Student: The target is the mobilization protein MobS from Moraxellaceae.

Target sequence: MSLLIDESSKEQQRINELQRQLNAKLEKQSKDETRQKILLGAFFLDLLKHDKVDGLRQYTVDSLDKFLSRDGDRTLLSPVLTNVKKLIGQSVSPINKLQNTHLGDKQ

Starting minibinder sequence: SSSPLSEEERRDARMMVRFYLPFAEEQARKRPGGPPGSNVRELVLLLLMLVSLIDPGNPEIQERVEEARRRVEEDGDVSEALEVLREAAAQ

Computed backbone of the complex, before any changes:
């Protein structure tokens, strides 16, 4: 789920602001904001939010946590991974979800 | 003043390139029927942008990134981009 800024003009302004922040972070860097913008930045979050690259959501949630070398990075990105996992679940057919539950009956 | 990114930001950018490059390479290799890497095009463009930001004062890197981006955008061909990303990931 994303923050809803109504009006398409304000949504476009928000995207442009995030891009500008990525490109202009030389002067005002907060560690967490800057690192989040580089690692998952406005462009990268957009790829995950809109599922623009097939398989990318799944690769990220399966592998990113073990690839990160610092526990601080894992903690910082944990909410993003949780949200991506929810988005993956929302794009699975409800019928497939019900079938998986029945299959969990045995074994 | 030559880099818009701090050392920590450059470390994070390199880590992003290193993390996602194997995925991009695998997807590009698995698509024999269409332009290589068309399904990962936007990811590859994002990773090239990160490389450009890591070393903005290196004209060799900037020139290679620009040519690689052009080939992705105009031809859907990620081959040169993947090569640039491999070199960046090796740093």
């Amino acid at each position: 789920m994303s923050l809803l800024i109504d009006e398409s003009s304000k949504e476009q302004q928000r995207i442009n602001e995030l891009q500008r922040q990525l490109n202009a972070k030389l002067e005002k860097q907060s560690k967490d904001e800057t690192r989040q913008k580089i690692l998952l930045g406005a462009f990268f979050l957009d790829l995950l939010k809109h599922d623009k690259v097939d398989g990318l959501r799944q690769y990220t949630v399966d592998s990113l946590d073990k690839f990160l070398s610092r526990d601080g990075d894992r903690t910082l990105l944990s909410p993003v991974l949780t949200n991506v996992k929810k988005l993956i679940g929302q794009s699975v057919s409800p019928i497939n979800k019900l079938q998986n539950t029945h299959l969990g009956d045995k074994q | 003043s030559s880099s818009p990114l701090s050392e920590e930001e450059r470390r994070d950018a390199r880590m992003m390139v290193r993390f996602y490059l194997p995925f991009a390479e695998e997807q590009a290799r698995k698509r024999p029927g269409g332009p290589p890497g068309s399904n990962v095009r936007e990811l590859v463009l994002l990773l090239l942008m990160l490389v450009s930001l890591i070393d903005p004062g290196n004209p060799e890197i900037q020139e290679r990134v620009e040519e690689a981006r052009r080939r992705v955008e105009e031809d859907g061909d990620v081959s040169e981009a993947l090569e640039v990303l491999r070199e960046a990931a090796a740093q």

Tutor: All structures and outcomes here come from computation, with each effect judged by interface scoring rather than by experiment.

Student: What does Y20W do to the binder?

Tutor: This variant is far inferior to the starting design by the score. Y20, on the binder's first helix, rests against target F44, L56 and Y59 and hydrogen-bonds to T60. With tryptophan, the complex cannot be modelled reliably. The larger ring may fit poorly, but there are no trustworthy new contacts to check. The starting design remains the baseline.

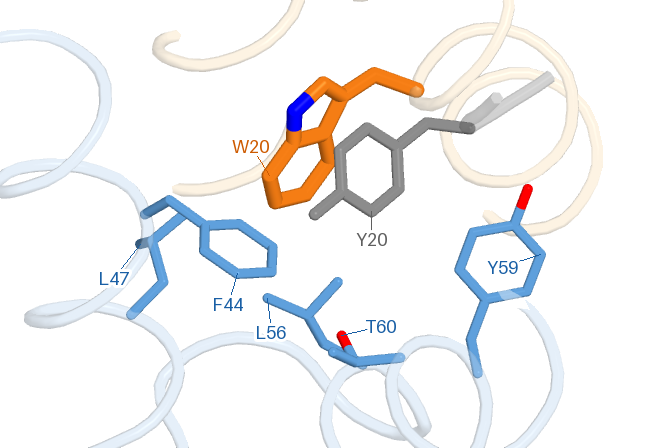
Y20W is shown near target F44, L47, L56, Y59 and T60, with the old side chain gray, the new one orange and target residues blue. Here and below, any dashes link polar atoms that lie close in one sampled model; some don't hold up in repeat predictions, and the text doesn't count them.

Student: How about N39Q?

Tutor: By the score, it is far inferior. N39 lies in a binder loop and only grazes target V53 and D54. Glutamine keeps the amide and adds one carbon, yet the binder's placement becomes uncertain. Such light contacts do not explain so large a loss.

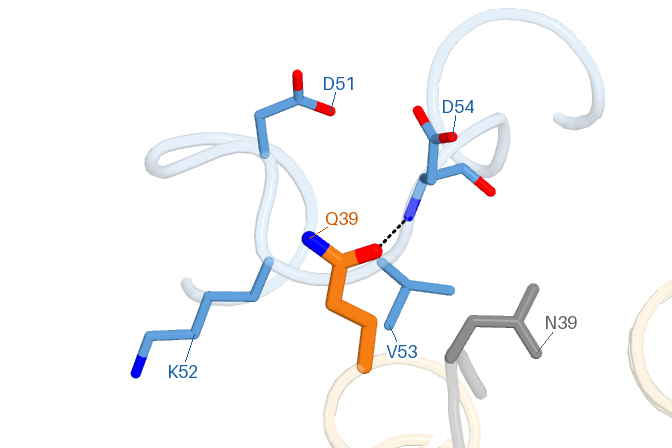
N39Q is shown beside target D51, K52, V53 and D54.

Student: What happens with L5R?

Tutor: It is superior by the score and becomes the baseline. In the loop at the binder's N-terminus, L5 brushes target I38, whereas arginine brushes S30 and T34. Elsewhere, binder L46 gains contact with target L47, binder L47 meets target F44, and binder D12 no longer sits near the like-charged target D73. A long polar side chain plausibly suits the serine and threonine, although the gain may owe more to those wider adjustments.

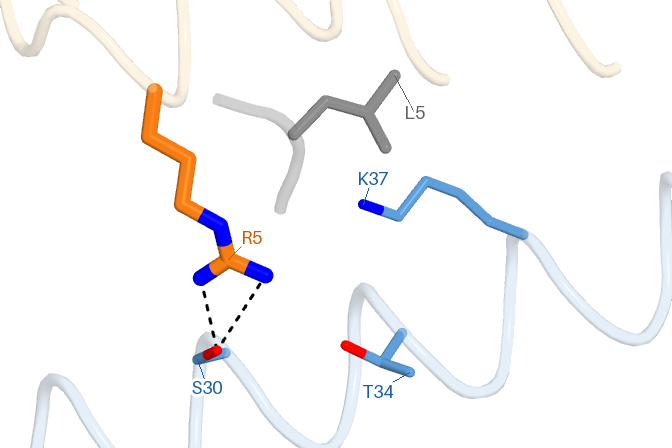
L5R is shown with target S30, T34 and K37, with the old binder superimposed on the new pose.

Student: What does Y20W do on this baseline?

Tutor: Again the variant is far inferior by the score. Tyrosine still touches target F44, L56 and Y59 and bonds to T60, while tryptophan yields no dependable arrangement of the two chains. Having R5 does not make this replacement tolerable.

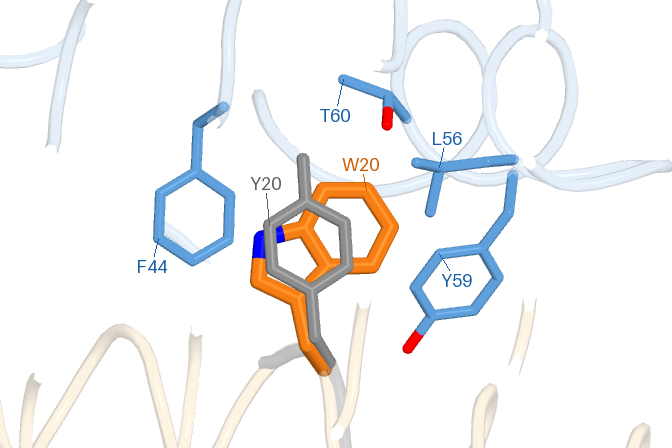
Y20W is overlaid on the earlier design's pose, near target F44, L56, Y59 and T60.

Student: And M49R?

Tutor: The score rates it inferior, so M49 stays. In the baseline, this methionine on the second helix leans against target L40. Arginine keeps that contact, but binder L43 loses touch with target F44. I infer that a charged group is a poorer neighbor for the leucine and may disturb nearby packing.

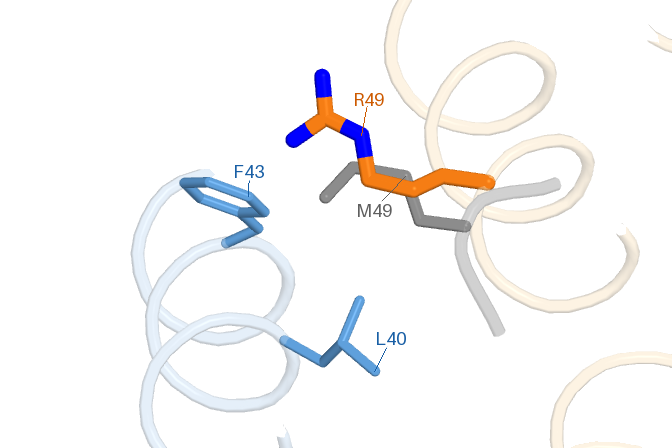
M49R is shown next to target L40 and F43.

Student: How does N39Y fare?

Tutor: It comes out far inferior by the score. Asparagine's faint contact with target V53 and D54 gives way to a complex with no reliable geometry. Glutamine and tyrosine are both larger than asparagine, so this loop may be short of room or may need asparagine for its shape.

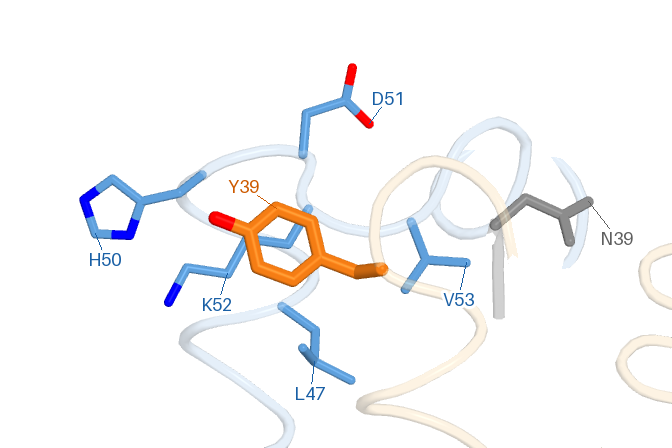
N39Y is overlaid on the earlier design's pose, near target L47, H50, D51, K52 and V53.

Student: What about F23V+L46R?

Tutor: The pair is far inferior by the score. F23, on the first helix, covers target V53, G55, L56 and Y59, and L46, on the second, lies against target F43, F44 and L47. The variant has no credible docked position. Shrinking one hydrophobic side chain and putting a charge in place of the other could each hurt, and their effects cannot be separated here.

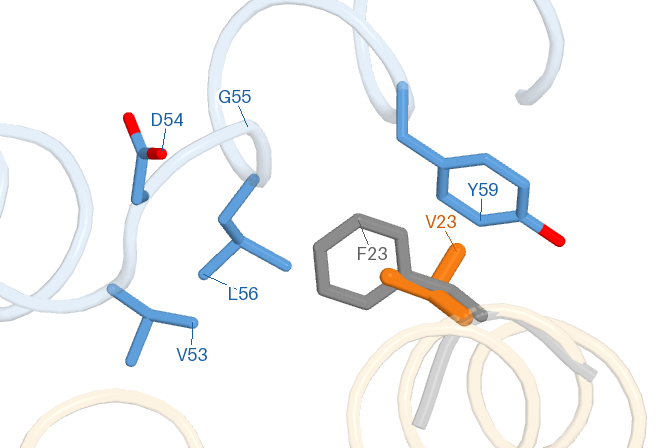
F23V is overlaid on the earlier design's pose, near target V53, D54, G55, L56 and Y59.

Student: What comes of E9D+A13L?

Tutor: This variant is superior by the score, and both replacements enter the baseline. On the first helix, E9 forms a salt bridge with target K37 but also lies near the negatively charged E33. The shorter aspartate keeps the bridge and, in this model, avoids E33. Neither alanine nor leucine at position 13 touches the target consistently. Binder L53 gains contact with target Q36, while the salt bridges from binder E8 to target R70 and binder R11 to target D73 disappear. Less repulsion might help, as might leucine acting within the binder, but neither replacement can be credited alone.

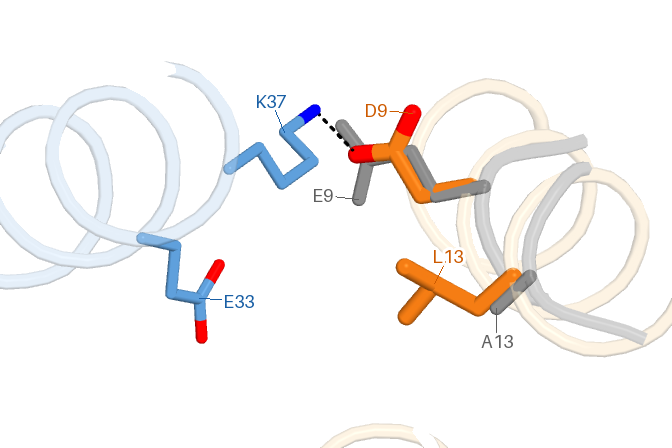
E9D+A13L is shown with target E33 and K37.

Student: With those in place, what does Y20W do?

Tutor: It is still far inferior by the score. This time there is a model to read: tryptophan touches target F44, L56 and Y59, as tyrosine does, but lacks the hydrogen bond to T60. Binder L46 also loses target L47, while binder D12 gains a salt bridge with target K37. The large ring may sit awkwardly, though these differences do not establish the cause.

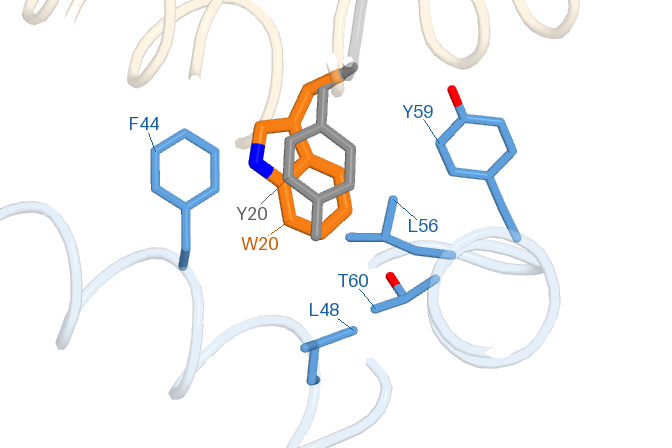
Y20W is shown among target F44, L48, L56, Y59 and T60.

Student: And Y20A?

Tutor: By the score, alanine is far inferior too. It makes no lasting contact with the target, so the tyrosine's packing and hydrogen bond both go. Binder E42 loses target K52, binder L47 loses target F44, and binder L46 trades target L47 for L40. The changes reach the second helix, so the loss cannot simply be assigned to the missing ring.

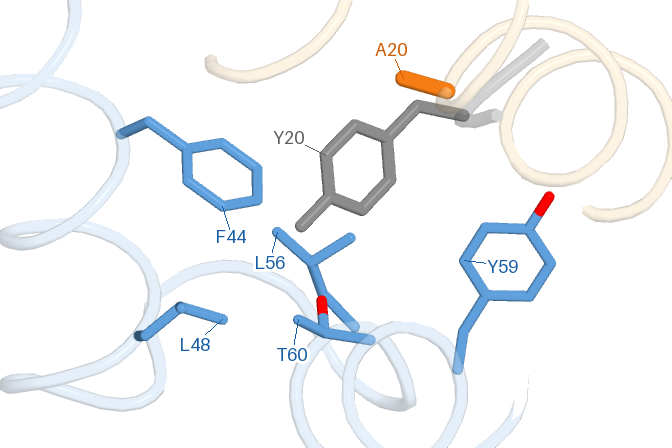
Y20A is shown with target F44, L48, L56, Y59 and T60.

Student: What is the effect of L53S?

Tutor: The result is far inferior by the score. L53, on the second helix, nestles against target Q36 and L40, whereas serine only skims L40. Binder E42 loses target K52, and new contacts from binder N39 to target V53 and binder M49 to target F43 do not compensate. Serine is probably too small and polar to cover this surface.

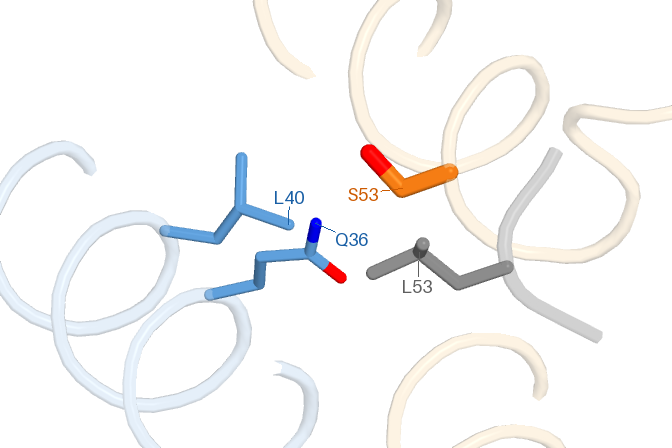
L53S is shown beside target Q36 and L40.

Student: How does F19L+L47K turn out?

Tutor: It is far inferior to the baseline by the score. F19, on the first helix, touches target Y59, T60, S63, L64 and F67, with a backbone hydrogen bond to Y59. Binder L47, on the second helix, touches target F44. With both replaced, the prediction cannot place the binder with confidence. Leucine offers less surface than phenylalanine, and lysine brings charge to a hydrophobic site, so either or both could be responsible.

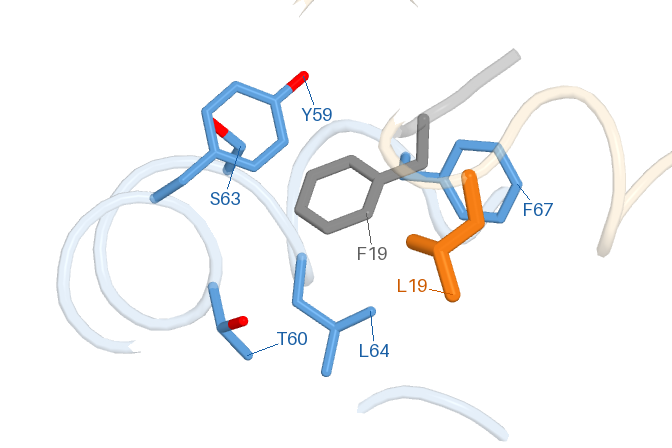
F19L is shown with target Y59, T60, S63, L64 and F67.

Student: What about P32R?

Tutor: That one is inferior by the score. Position 32 is in a binder loop, and neither residue has a persistent contact with the target. The interface offers no explanation, although proline's rigidity may help the loop hold its shape.

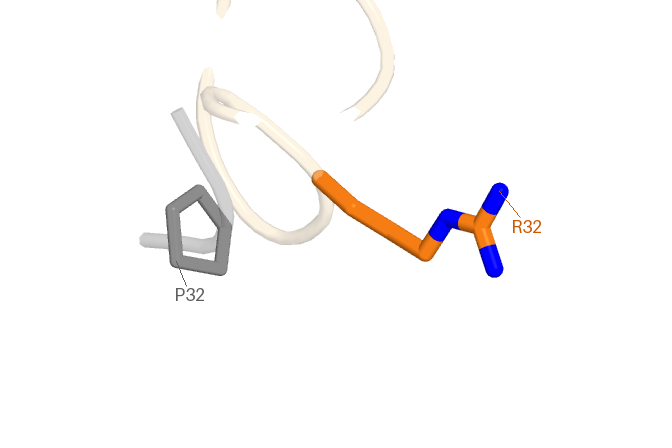
P32R is shown with no target residue close enough to be drawn.

Student: What does R18Y give?

Tutor: It gives a variant that is far inferior by the score. Both arginine and tyrosine at this first-helix position lie against target F67. However, binder F19 loses target T60, binder E42 loses target K52, and binder L53 loses target Q36. Pairing two aromatic rings can be favorable, but here the stiffer side chain may shift the binder and loosen other contacts.

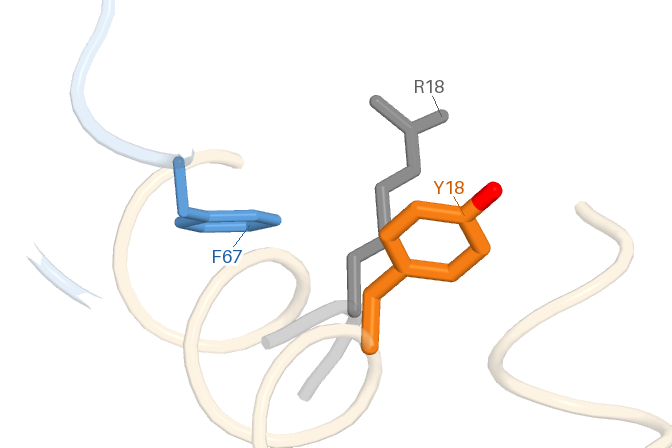
R18Y is shown next to target F67.

Student: And E42Q+L46M?

Tutor: The score puts this pair as far inferior. On the second helix, E42 sits against target L47 and K52, which glutamine hardly reaches. Methionine at position 46 keeps target F43 and F44 but loses target L47. Binder D12 gains a salt bridge with target K37, to no avail. Thinner coverage of target L47 and the loss of a negative charge near K52 are plausible causes, but neither replacement is isolated.

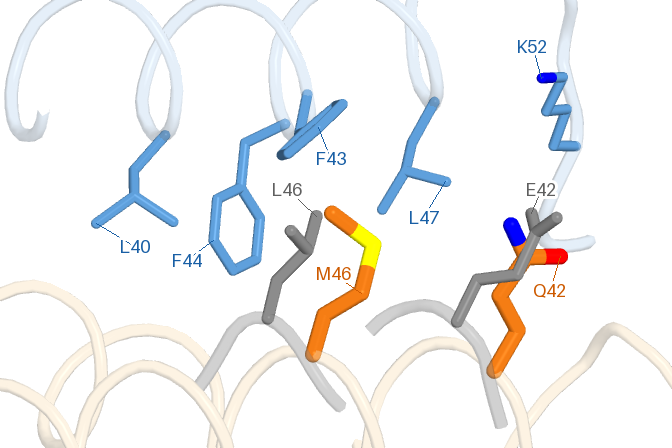
E42Q+L46M is shown with target L40, F43, F44, L47 and K52.

Student: How does F23W compare with the baseline?

Tutor: It is far inferior by the score. Phenylalanine fits against target V53, G55, L56 and Y59, while tryptophan leaves the binding geometry unresolved. Being aromatic is apparently not enough, and the site may call for a particular size and shape.

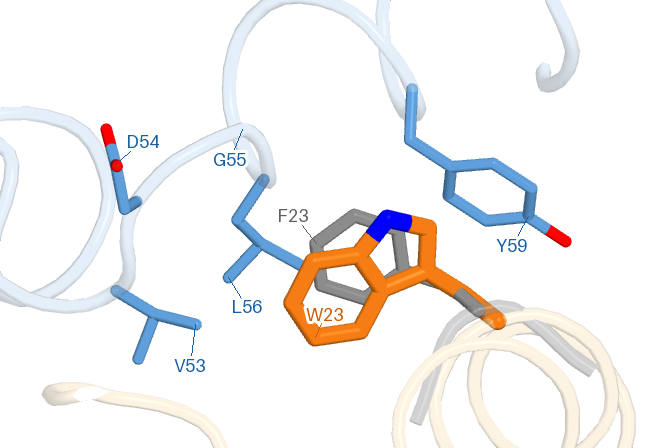
F23W is shown near target V53, D54, G55, L56 and Y59.

Student: And F23E?

Tutor: Glutamate is likewise far inferior by the score, and no trustworthy complex emerges. It would put a negative charge on the largely nonpolar patch that phenylalanine covers, near target D54. Together with the tryptophan result, this suggests that both shape and hydrophobicity matter here.

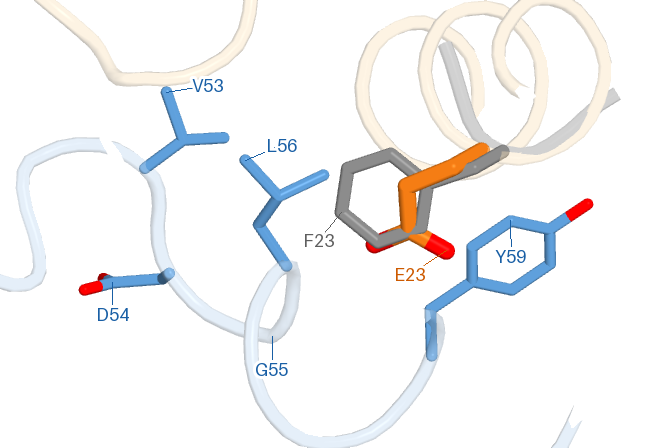
F23E is overlaid on the earlier design's pose, near target V53, D54, G55, L56 and Y59.

Student: What happens with Y20P?

Tutor: It is about level with the baseline by the score, so Y20 stays. Proline only grazes target F44 and Y59, giving up L56 and the hydrogen bond to T60. Binder F19 now reaches target F44 as binder M16 loses it, and binder D12 gains a salt bridge with target K37. Binder E42 and L46 lose target K52 and L47, respectively.

Proline usually disrupts helices, and the contacts do not really explain why it is tolerated when alanine is not, though F19 may partly fill in. The result also shows that losing the bond to T60 cannot by itself account for the other outcomes at position 20.

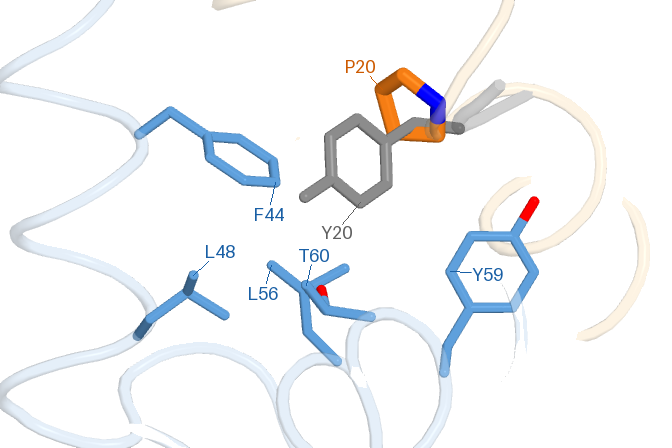
Y20P is shown with target F44, L48, L56, Y59 and T60.

Student: What does S2L do?

Tutor: The variant is superior by the score and becomes the baseline. S2, in the binder's N-terminal loop, has no stable contact with the target. Leucine settles against target K25 and L26, and the backbones of binder L2 and S3 both hydrogen-bond to target Q29. Leucine suits L26 and the hydrocarbon part of the lysine, so it probably anchors a loose end and extends the interface.

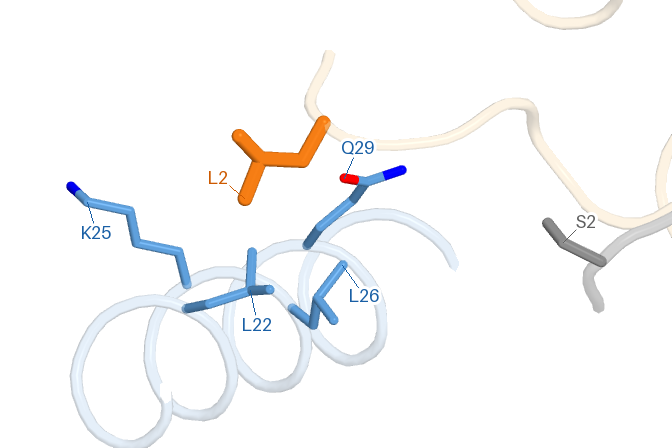
S2L is shown with target L22, K25, L26 and Q29, with the old binder superimposed on the new pose.

Student: Which design is best overall?

Tutor: It is the one carrying S2L+L5R+E9D+A13L. It is far superior to the starting design by the score, and its interface is predicted with confidence.

Final sequence: SLSPRSEEDRRDLRMMVRFYLPFAEEQARKRPGGPPGSNVRELVLLLLMLVSLIDPGNPEIQERVEEARRRVEEDGDVSEALEVLREAAAQ

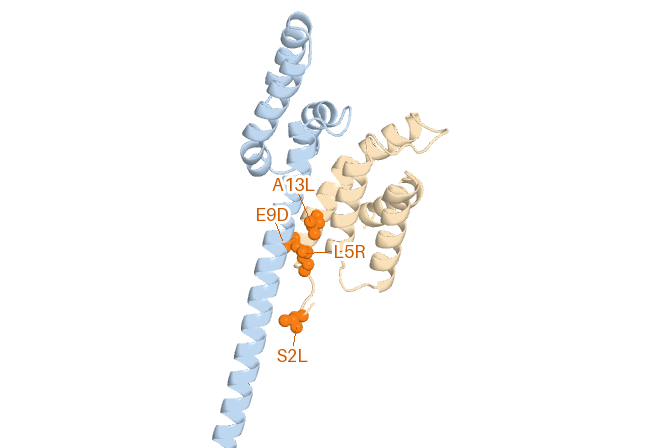
The whole final complex is shown with the target pale blue, the binder pale orange and the side chains that differ from the start as orange spheres.

Student: What does this target want from a binder?

Tutor: The predictions favor a hydrophobic core built from two helices. On the binder's first helix, F19, Y20 and F23 cover the target from F44 and V53 through to F67, supported by M15, M16 and R18. Phenylalanine is preferred at position 23 and tyrosine is the sound choice at 20, although proline roughly matches it. On the second helix, binder L43, L46, L47, M49, L50 and L53 cover target L40, F43, F44 and L47. The evidence for F19, L46 and L47 rests on their contacts and on paired replacements.

At the edge, the predictions favor a hydrophobic residue at binder position 2 against target K25 and L26, and arginine at 5, which in the final model touches target E33 and hydrogen-bonds to Q36. Binder D9, carried forward with L13, keeps a salt bridge to target K37, but it is near E33 again in the final model, so relief of repulsion is an uncertain explanation.

They disfavor tryptophan at binder position 20 or 23, alanine at 20, tyrosine at 18, and charged or small polar residues where the binder meets hydrophobic surface, as at 23, 49 and 53. They also favor leaving P32 and N39 in the binder's loop alone, even though these make little or no contact with the target.